# A minibinder helix against a bacterial protein adenylyltransferase

We began with a 63-residue minibinder that laid its third helix across helices and loops of a bacterial protein adenylyltransferase.

Target sequence: MSASGAGTTSGNTPPHPWESGDFDQRWRGYFIPGTEVLQNRVGAATTEALRDAENDLVESRIIELRESAILLGDRGYDLAFLQAIHRQLFQDVYDWAGDVRTVGLEKGQESFCPPGNIAQAMDHVASEISEHERLLTVAADALPRTVAYLYDYVNIAHPFREGNGRATREFFDLLLSERGVGLDWQQTDSAELHAACHAARANSDLRGLIQMFDGILDDEPAYDF

Starting binder: MTEFEKLKKALEELSEKDPELAVEIADILAPIYKDSEEFKQLKFQLKMHRIDKEFRTVYLGEN

This is the structural model for those sequences.
């Protein structure tokens, strides 16, 4: 369904506020005018209310996805697939669910992928996954470091305005289910995960991520193919 | 070649020999080029090359 179409044709749909103008106009276009709260479908007027509604609604859509991954269509493990995951998870919350961001993002002193490079970054990830037949050809003792590398790459691509963490986790839950294994994310500590991601992103130091994935890989796939 | 194109070529060549140094130099130059989308794209490419090369040589044992 056209998100903001004014008539019956999709070719004449006006751009969303974050899709046109200069950087400042696109950046501000993500927020409710005059606030620092993201535009949303839930009627939230504060960051706290938005966060609470988002958490509940996203969890619901994750449960739905776990019951029927066919909702995502083709499992190419590429940008389009990650967009389908994000749309599934965030469709009740944001009009831009599943859309690649139009603005740069930073965390601390580090910039994520420039918007113009996101497709190329995800093409690299998809190529690596395809060359290993959805990781089926990766030896069991190489799996933690291979997943850590790919996870870091997807995290750096960071395609969406928000929700990258949850979409990325489902991406890898789906991927690892292809080879009959799962990830017990409940064993992760949020602060430790953030530190491991920072070390990988800032210093190419994958050790924290490798140790995490080695510790949470299990024989309980999240999805049944 | 423009001055930026000369810089890009030099950093790309350096990145093949010493990806850590190429990224360090790009980090030093970043404040000067803070409004350049071309530089942001170059810096990103240098960082991804460093990550890929580190992974393949250190974590996979490849040359």
């Amino acid at each position: 369904m056209s998100a903001s179409g004014a008539g019956t044709t999709s070719g004449n749909t006006p751009p969303h506020p974050w899709e046109s103008g200069d950087f400042d106009q696109r950046w501000r276009g993500y927020f409710i005018p005059g606030t620092e709260v993201l535009q949303n479908r839930v009627g939230a007027a504060t960051t706290e209310a938005l966060r609470d509604a988002e958490n509940d609604l996203v969890e619901s859509r994750i449960i739905e996805l776990r019951e029927s991954a066919i909702l995502l269509g083709d499992r190419g493990y590429d940008l389009a697939f990650l967009q389908a995951i994000h749309r599934q998870l965030f469709q009740d919350v944001y009009d831009w669910a599943g859309d690649v961001r139009t603005v740069g993002l930073e965390k601390g002193q580090e910039s994520f992928c420039p918007p113009g490079n996101i497709a190329q970054a995800m093409d690299h990830v998809a190529s690596e996954i395809s060359e290993h037949e959805r990781l089926l050809t990766v030896a069991a003792d190489a799996l933690p470091r291979t997943v850590a590398y790919l996870y870091d790459y997807v995290n750096i691509a960071h395609p969406f305005r928000e929700g990258n963490g949850r979409a990325t986790r489902e991406f890898f839950d789906l991927l690892l289910s292809e080879r009959g294994v799962g990830l017990d994310w409940q064993q992760t500590d949020s602060a430790e995960l953030h530190a491991a991601c920072h070390a990988a992103r800032a210093n190419s130091d994958l050790r924290g991520l490798i140790q995490m994935f080695d510790g949470i890989l299990d024989d309980e796939p999240a999805y049944d193919f | 070649m423009t001055e930026f194109e000369k810089l890009k070529k030099a950093l790309e060549e350096l990145s093949e020999k010493d990806p850590e140094l190429a990224v360090e130099i790009a980090d030093i130059l970043a404040p000067i080029y803070k409004d350049s989308e071309e530089f942001k794209q170059l810096k990103f490419q240098l960082k991804m090359h460093r990550i890929d090369k580190e992974f393949r040589t250190v974590y996979l044992g490849e040359n």

Every structure and binding outcome here was computed, and nothing was measured at the bench.

At one end of the interface, binder Q41 and F44 rested on target P114 and N117. In the middle, binder M48 met target Y153 and I156, and binder D52 hydrogen-bonded to target Y149. Farther along, binder F55 and Y59 lay against target L206. Each step made one swap in the baseline, the best binder so far.

## The two ends of the interface

We started with Y59F, and the predicted effect was negative. The tyrosine had leaned on target L206 and I210, with hydrogen bonds to R145 and the L206 backbone. Phenylalanine kept the ring but lacked the hydroxyl, and the variant could not be placed reliably. The hydroxyl probably helped fix this end of the helix.

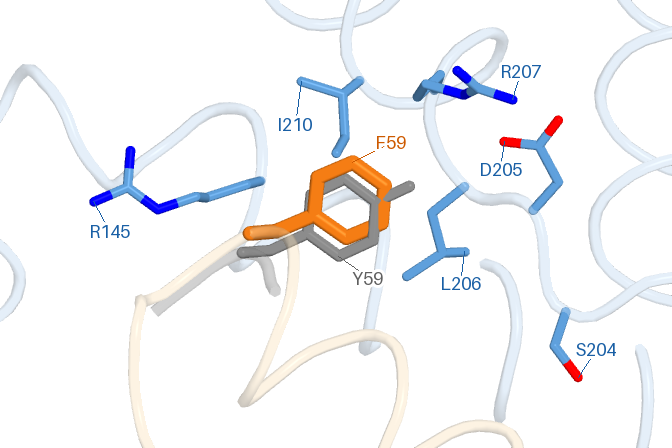
Y59F near target R145, L206 and I210, with the old side chain gray, the new one orange and target residues blue. The close-ups each come from a single predicted structure, whose polar contacts are dashed; the text goes by what most predictions agree on, which may be fewer bonds.

At the other end, Q41E was predicted to be neutral. Glutamine had touched target P114 and N117, and glutamate, nearly the same shape, held on to N117. The charge seemed tolerated, but with no gain, Q41 stayed.

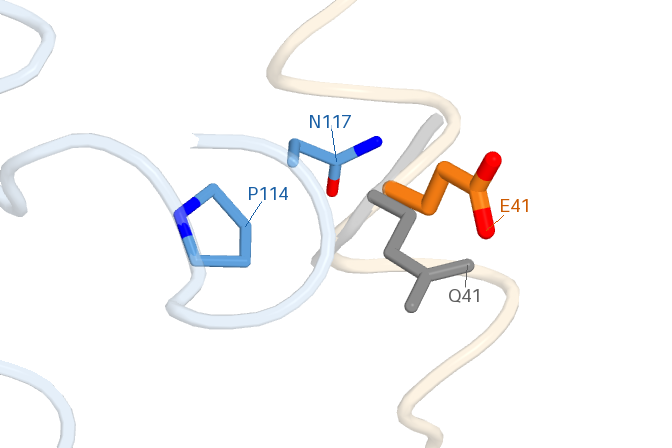
Q41E beside target P114 and N117.

F44E was expected to reduce affinity sharply. The ring had nestled among target C113, P114, N117, A121 and I156, whereas the glutamate variant found no convincing fit. Burying a charge in that largely nonpolar patch was probably costly, on top of losing the ring.

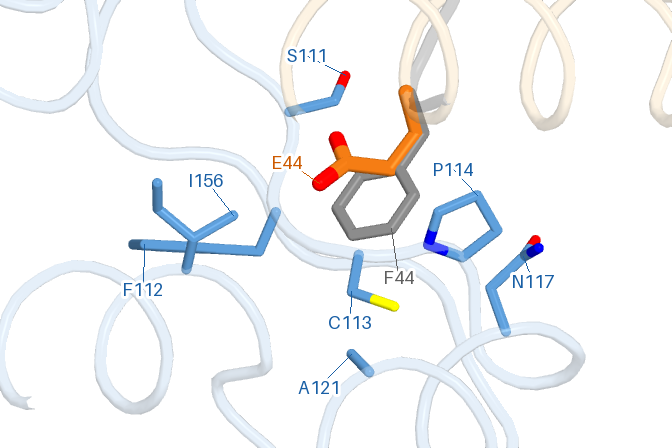
F44E laid onto the earlier design's pose, among target C113, P114, N117, A121 and I156.

## The charged flanks

K47R left predicted binding about where it was. Lysine had formed a salt bridge with target E110, while arginine hydrogen-bonded to the backbone of target S111 and R201. That could have been an even trade, or neither arrangement mattered much. The baseline kept lysine.

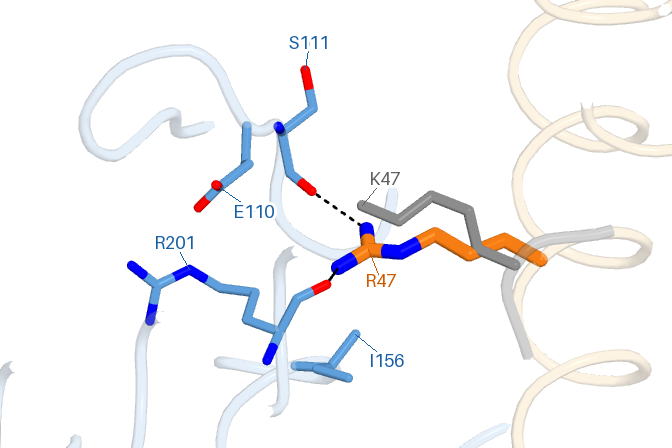
K47R with target E110, S111 and R201.

The next step, R56D, gave a far poorer predicted binder. Arginine had made a salt bridge with target E128, and with aspartate no dependable binding arrangement emerged. A short acidic side chain would lose that attraction and might also repel the glutamate.

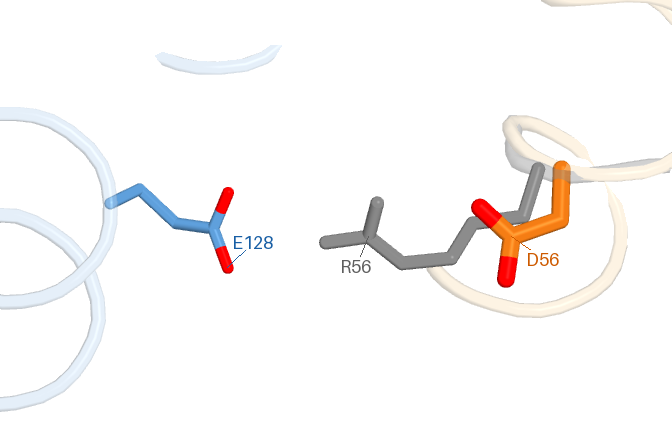
R56D and target E128.

## Around target R145

L60G had no clear predicted effect and was not kept. Leucine had only grazed target R145, as did glycine. Binder I51 also lost its contact with target Y149, apparently at little cost.

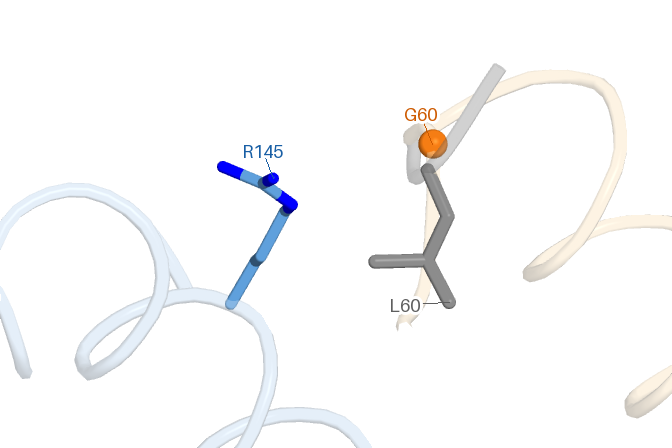
L60G next to target R145.

With F55S, the design was expected to be a weaker binder. Phenylalanine had covered target R145, Y149 and L206, but the serine variant's position was uncertain. A small polar side chain probably offered too little greasy surface for that patch.

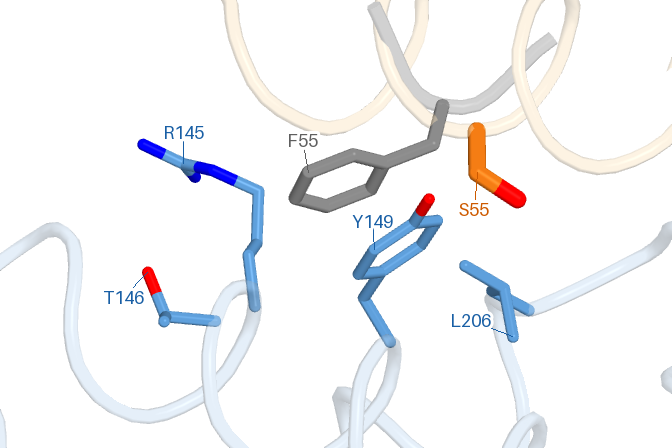
F55S facing target R145, Y149 and L206.

## Along the target's P114 loop

K47M was predicted to be neither helpful nor harmful, so lysine remained. Methionine gave up the salt bridge to target E110 and merely brushed target R201. Together with K47R, this suggested that the bridge was dispensable, as can happen when water competes for the charges.

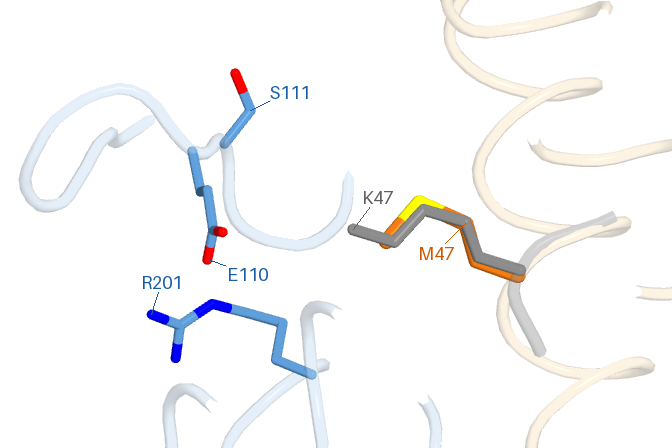
K47M near target E110, S111 and R201.

The swap Q41F was predicted to be deleterious. Where glutamine had settled against target P114 and N117, phenylalanine yielded no trustworthy placement. Since glutamate had been tolerated, the rigid, bulky ring was a plausible culprit.

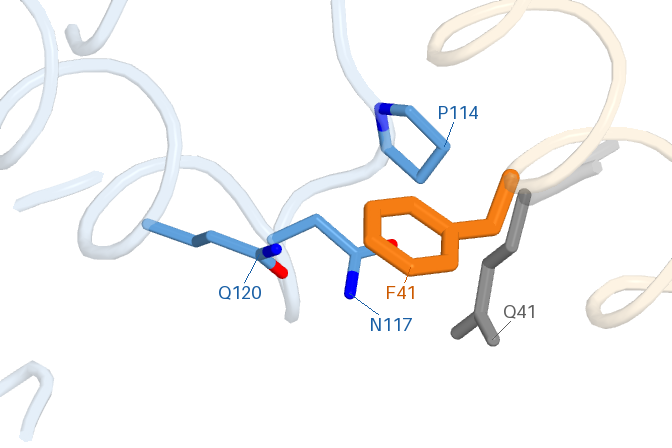
Q41F with target P114, N117 and Q120.

## Between target Y149 and S204

F55V was expected to enhance affinity, and it became the baseline. In place of the ring's contacts with target R145, Y149 and L206, valine sat against Y149 and S204. Binder D52 now pressed on target Y149, though binder I51 lost that contact. Binder Q41 gained target G116 and a backbone hydrogen bond to N117. Valine may have let the helix reseat while supplying nonpolar surface that serine lacked.

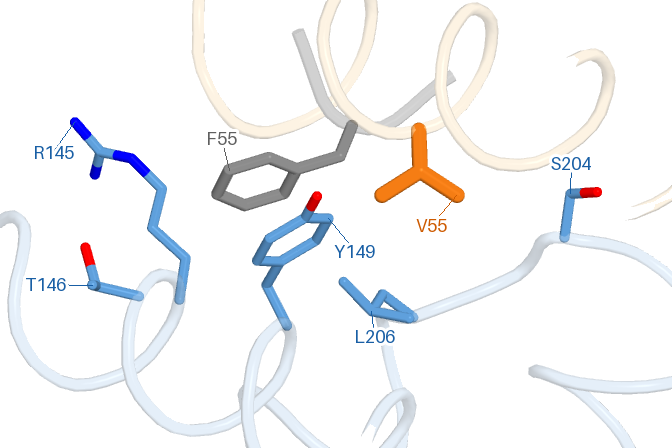
F55V among target R145, Y149, S204 and L206.

For I51K, the predicted effect was positive, and the swap was carried forward. Isoleucine had been only skimming target R201 and S204. Lysine formed a salt bridge with target D152, lay against I156 and hydrogen-bonded to the A200 backbone. Its long carbon chain and charged tip seemed well matched to this mixed site. Elsewhere, binder Y59 gained packing against target D205, while binder R56 lost its packing against target Y149.

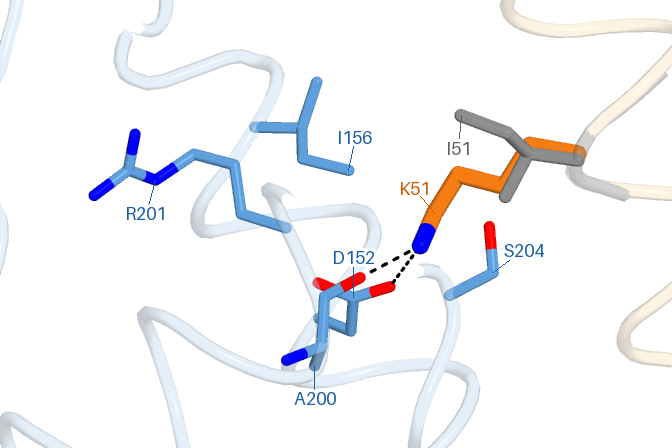
I51K with target D152, I156 and A200.

V55Y produced a comparable predicted binder, so valine stayed. In this baseline, valine touched target Y149, S204 and L206, and tyrosine retained Y149 and L206. Binder K51 gained a hydrogen bond to target S204, but binder D52, R56 and Y59 each gave up an interaction. Because so large a ring was tolerated, small size alone could not explain valine's earlier gain.

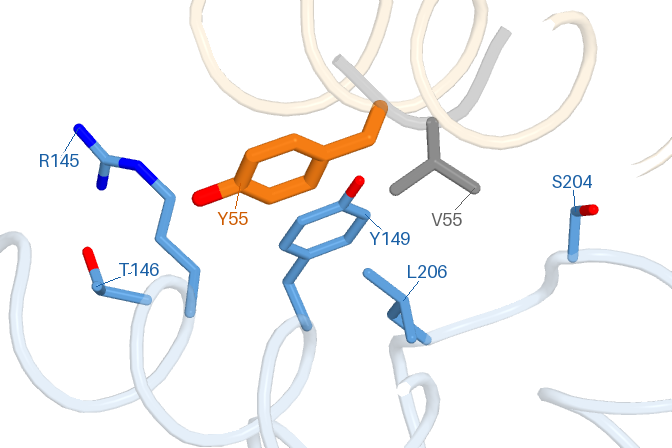
V55Y beside target Y149, S204 and L206.

## The rim of the site

Q41H was expected to make a much weaker binder. Glutamine had by now been resting on target G116 and N117, with a backbone hydrogen bond to the latter. The histidine variant had no well-defined bound position. Histidine can form hydrogen bonds, so ring shape, shared with phenylalanine, seemed the likelier problem.

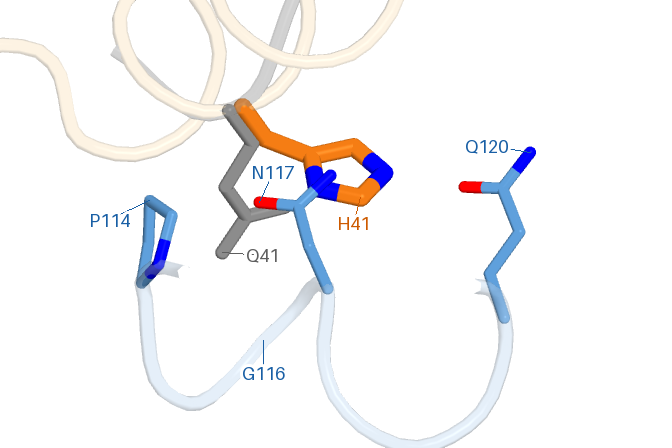
Q41H laid onto the earlier design's pose, near target P114, G116 and N117.

E54I was predicted to be beneficial and joined the baseline. Glutamate and isoleucine both made only glancing contact with target S204, although binder R56 regained its packing against target Y149. The local contacts did not explain the gain, which may have been indirect.

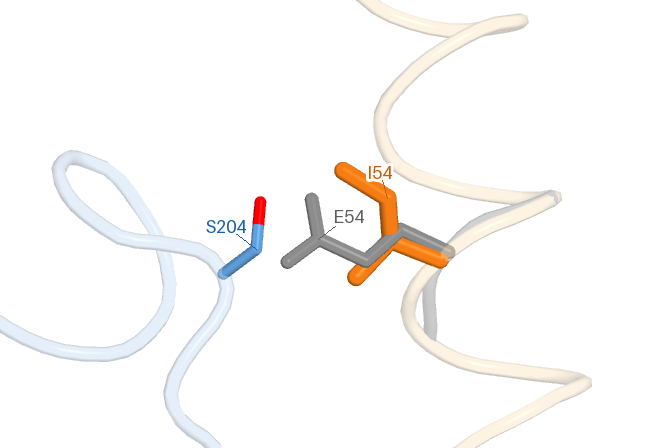
E54I and target S204.

The predicted effect of R56E was strongly negative, and arginine stayed. Arginine had paired with target E128 while hydrogen-bonding to and leaning on Y149. Glutamate held no lasting contact, and binder K40, F44 and D52 lost packing too, although binder I54 gained some against target S204. Both acids had now fared badly here despite their different lengths, which pointed to charge.

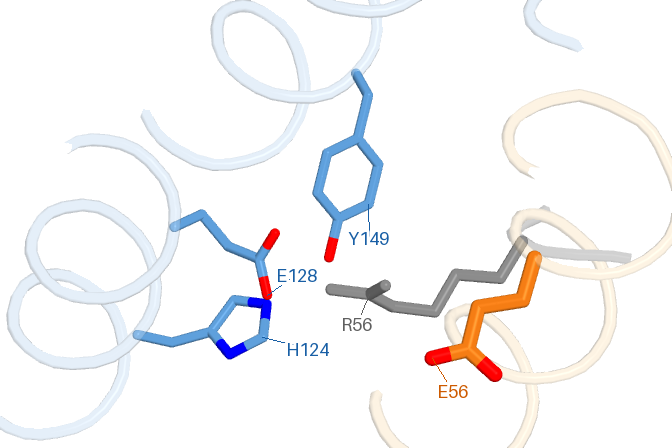
R56E near target H124, E128 and Y149.

## The whole interface

The best design carried F55V+I51K+E54I. It was a far better predicted binder than the start, with a confidently modelled interface.

Final binder: MTEFEKLKKALEELSEKDPELAVEIADILAPIYKDSEEFKQLKFQLKMHRKDKIVRTVYLGEN

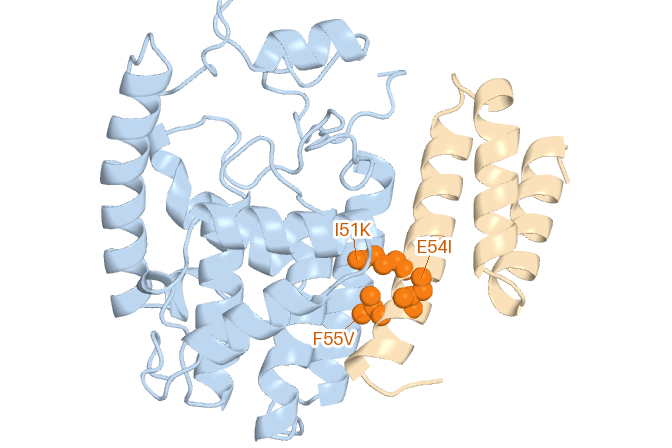
The final complex, with the target pale blue, the binder pale orange and side chains that differ from the start as orange spheres.

So what did this target want? The predictions favored a binder helix with a nonpolar ring at 44, against target P114 and I156, and tyrosine at 59, able to hydrogen-bond to the target's L206 backbone. They favored long, positive side chains at binder 51 and 56, paired with target D152 and E128. Binder 55 did best with valine or tyrosine, 41 with a flexible polar side chain, and 54 with isoleucine, for unclear reasons.

Binder 47 and 60 tolerated the swaps tried, while M48 and D52 made contacts but went untested. The binder changes to avoid, by these predictions, were acids at 44 or 56, rings at 41, serine at 55 and loss of the hydroxyl at 59.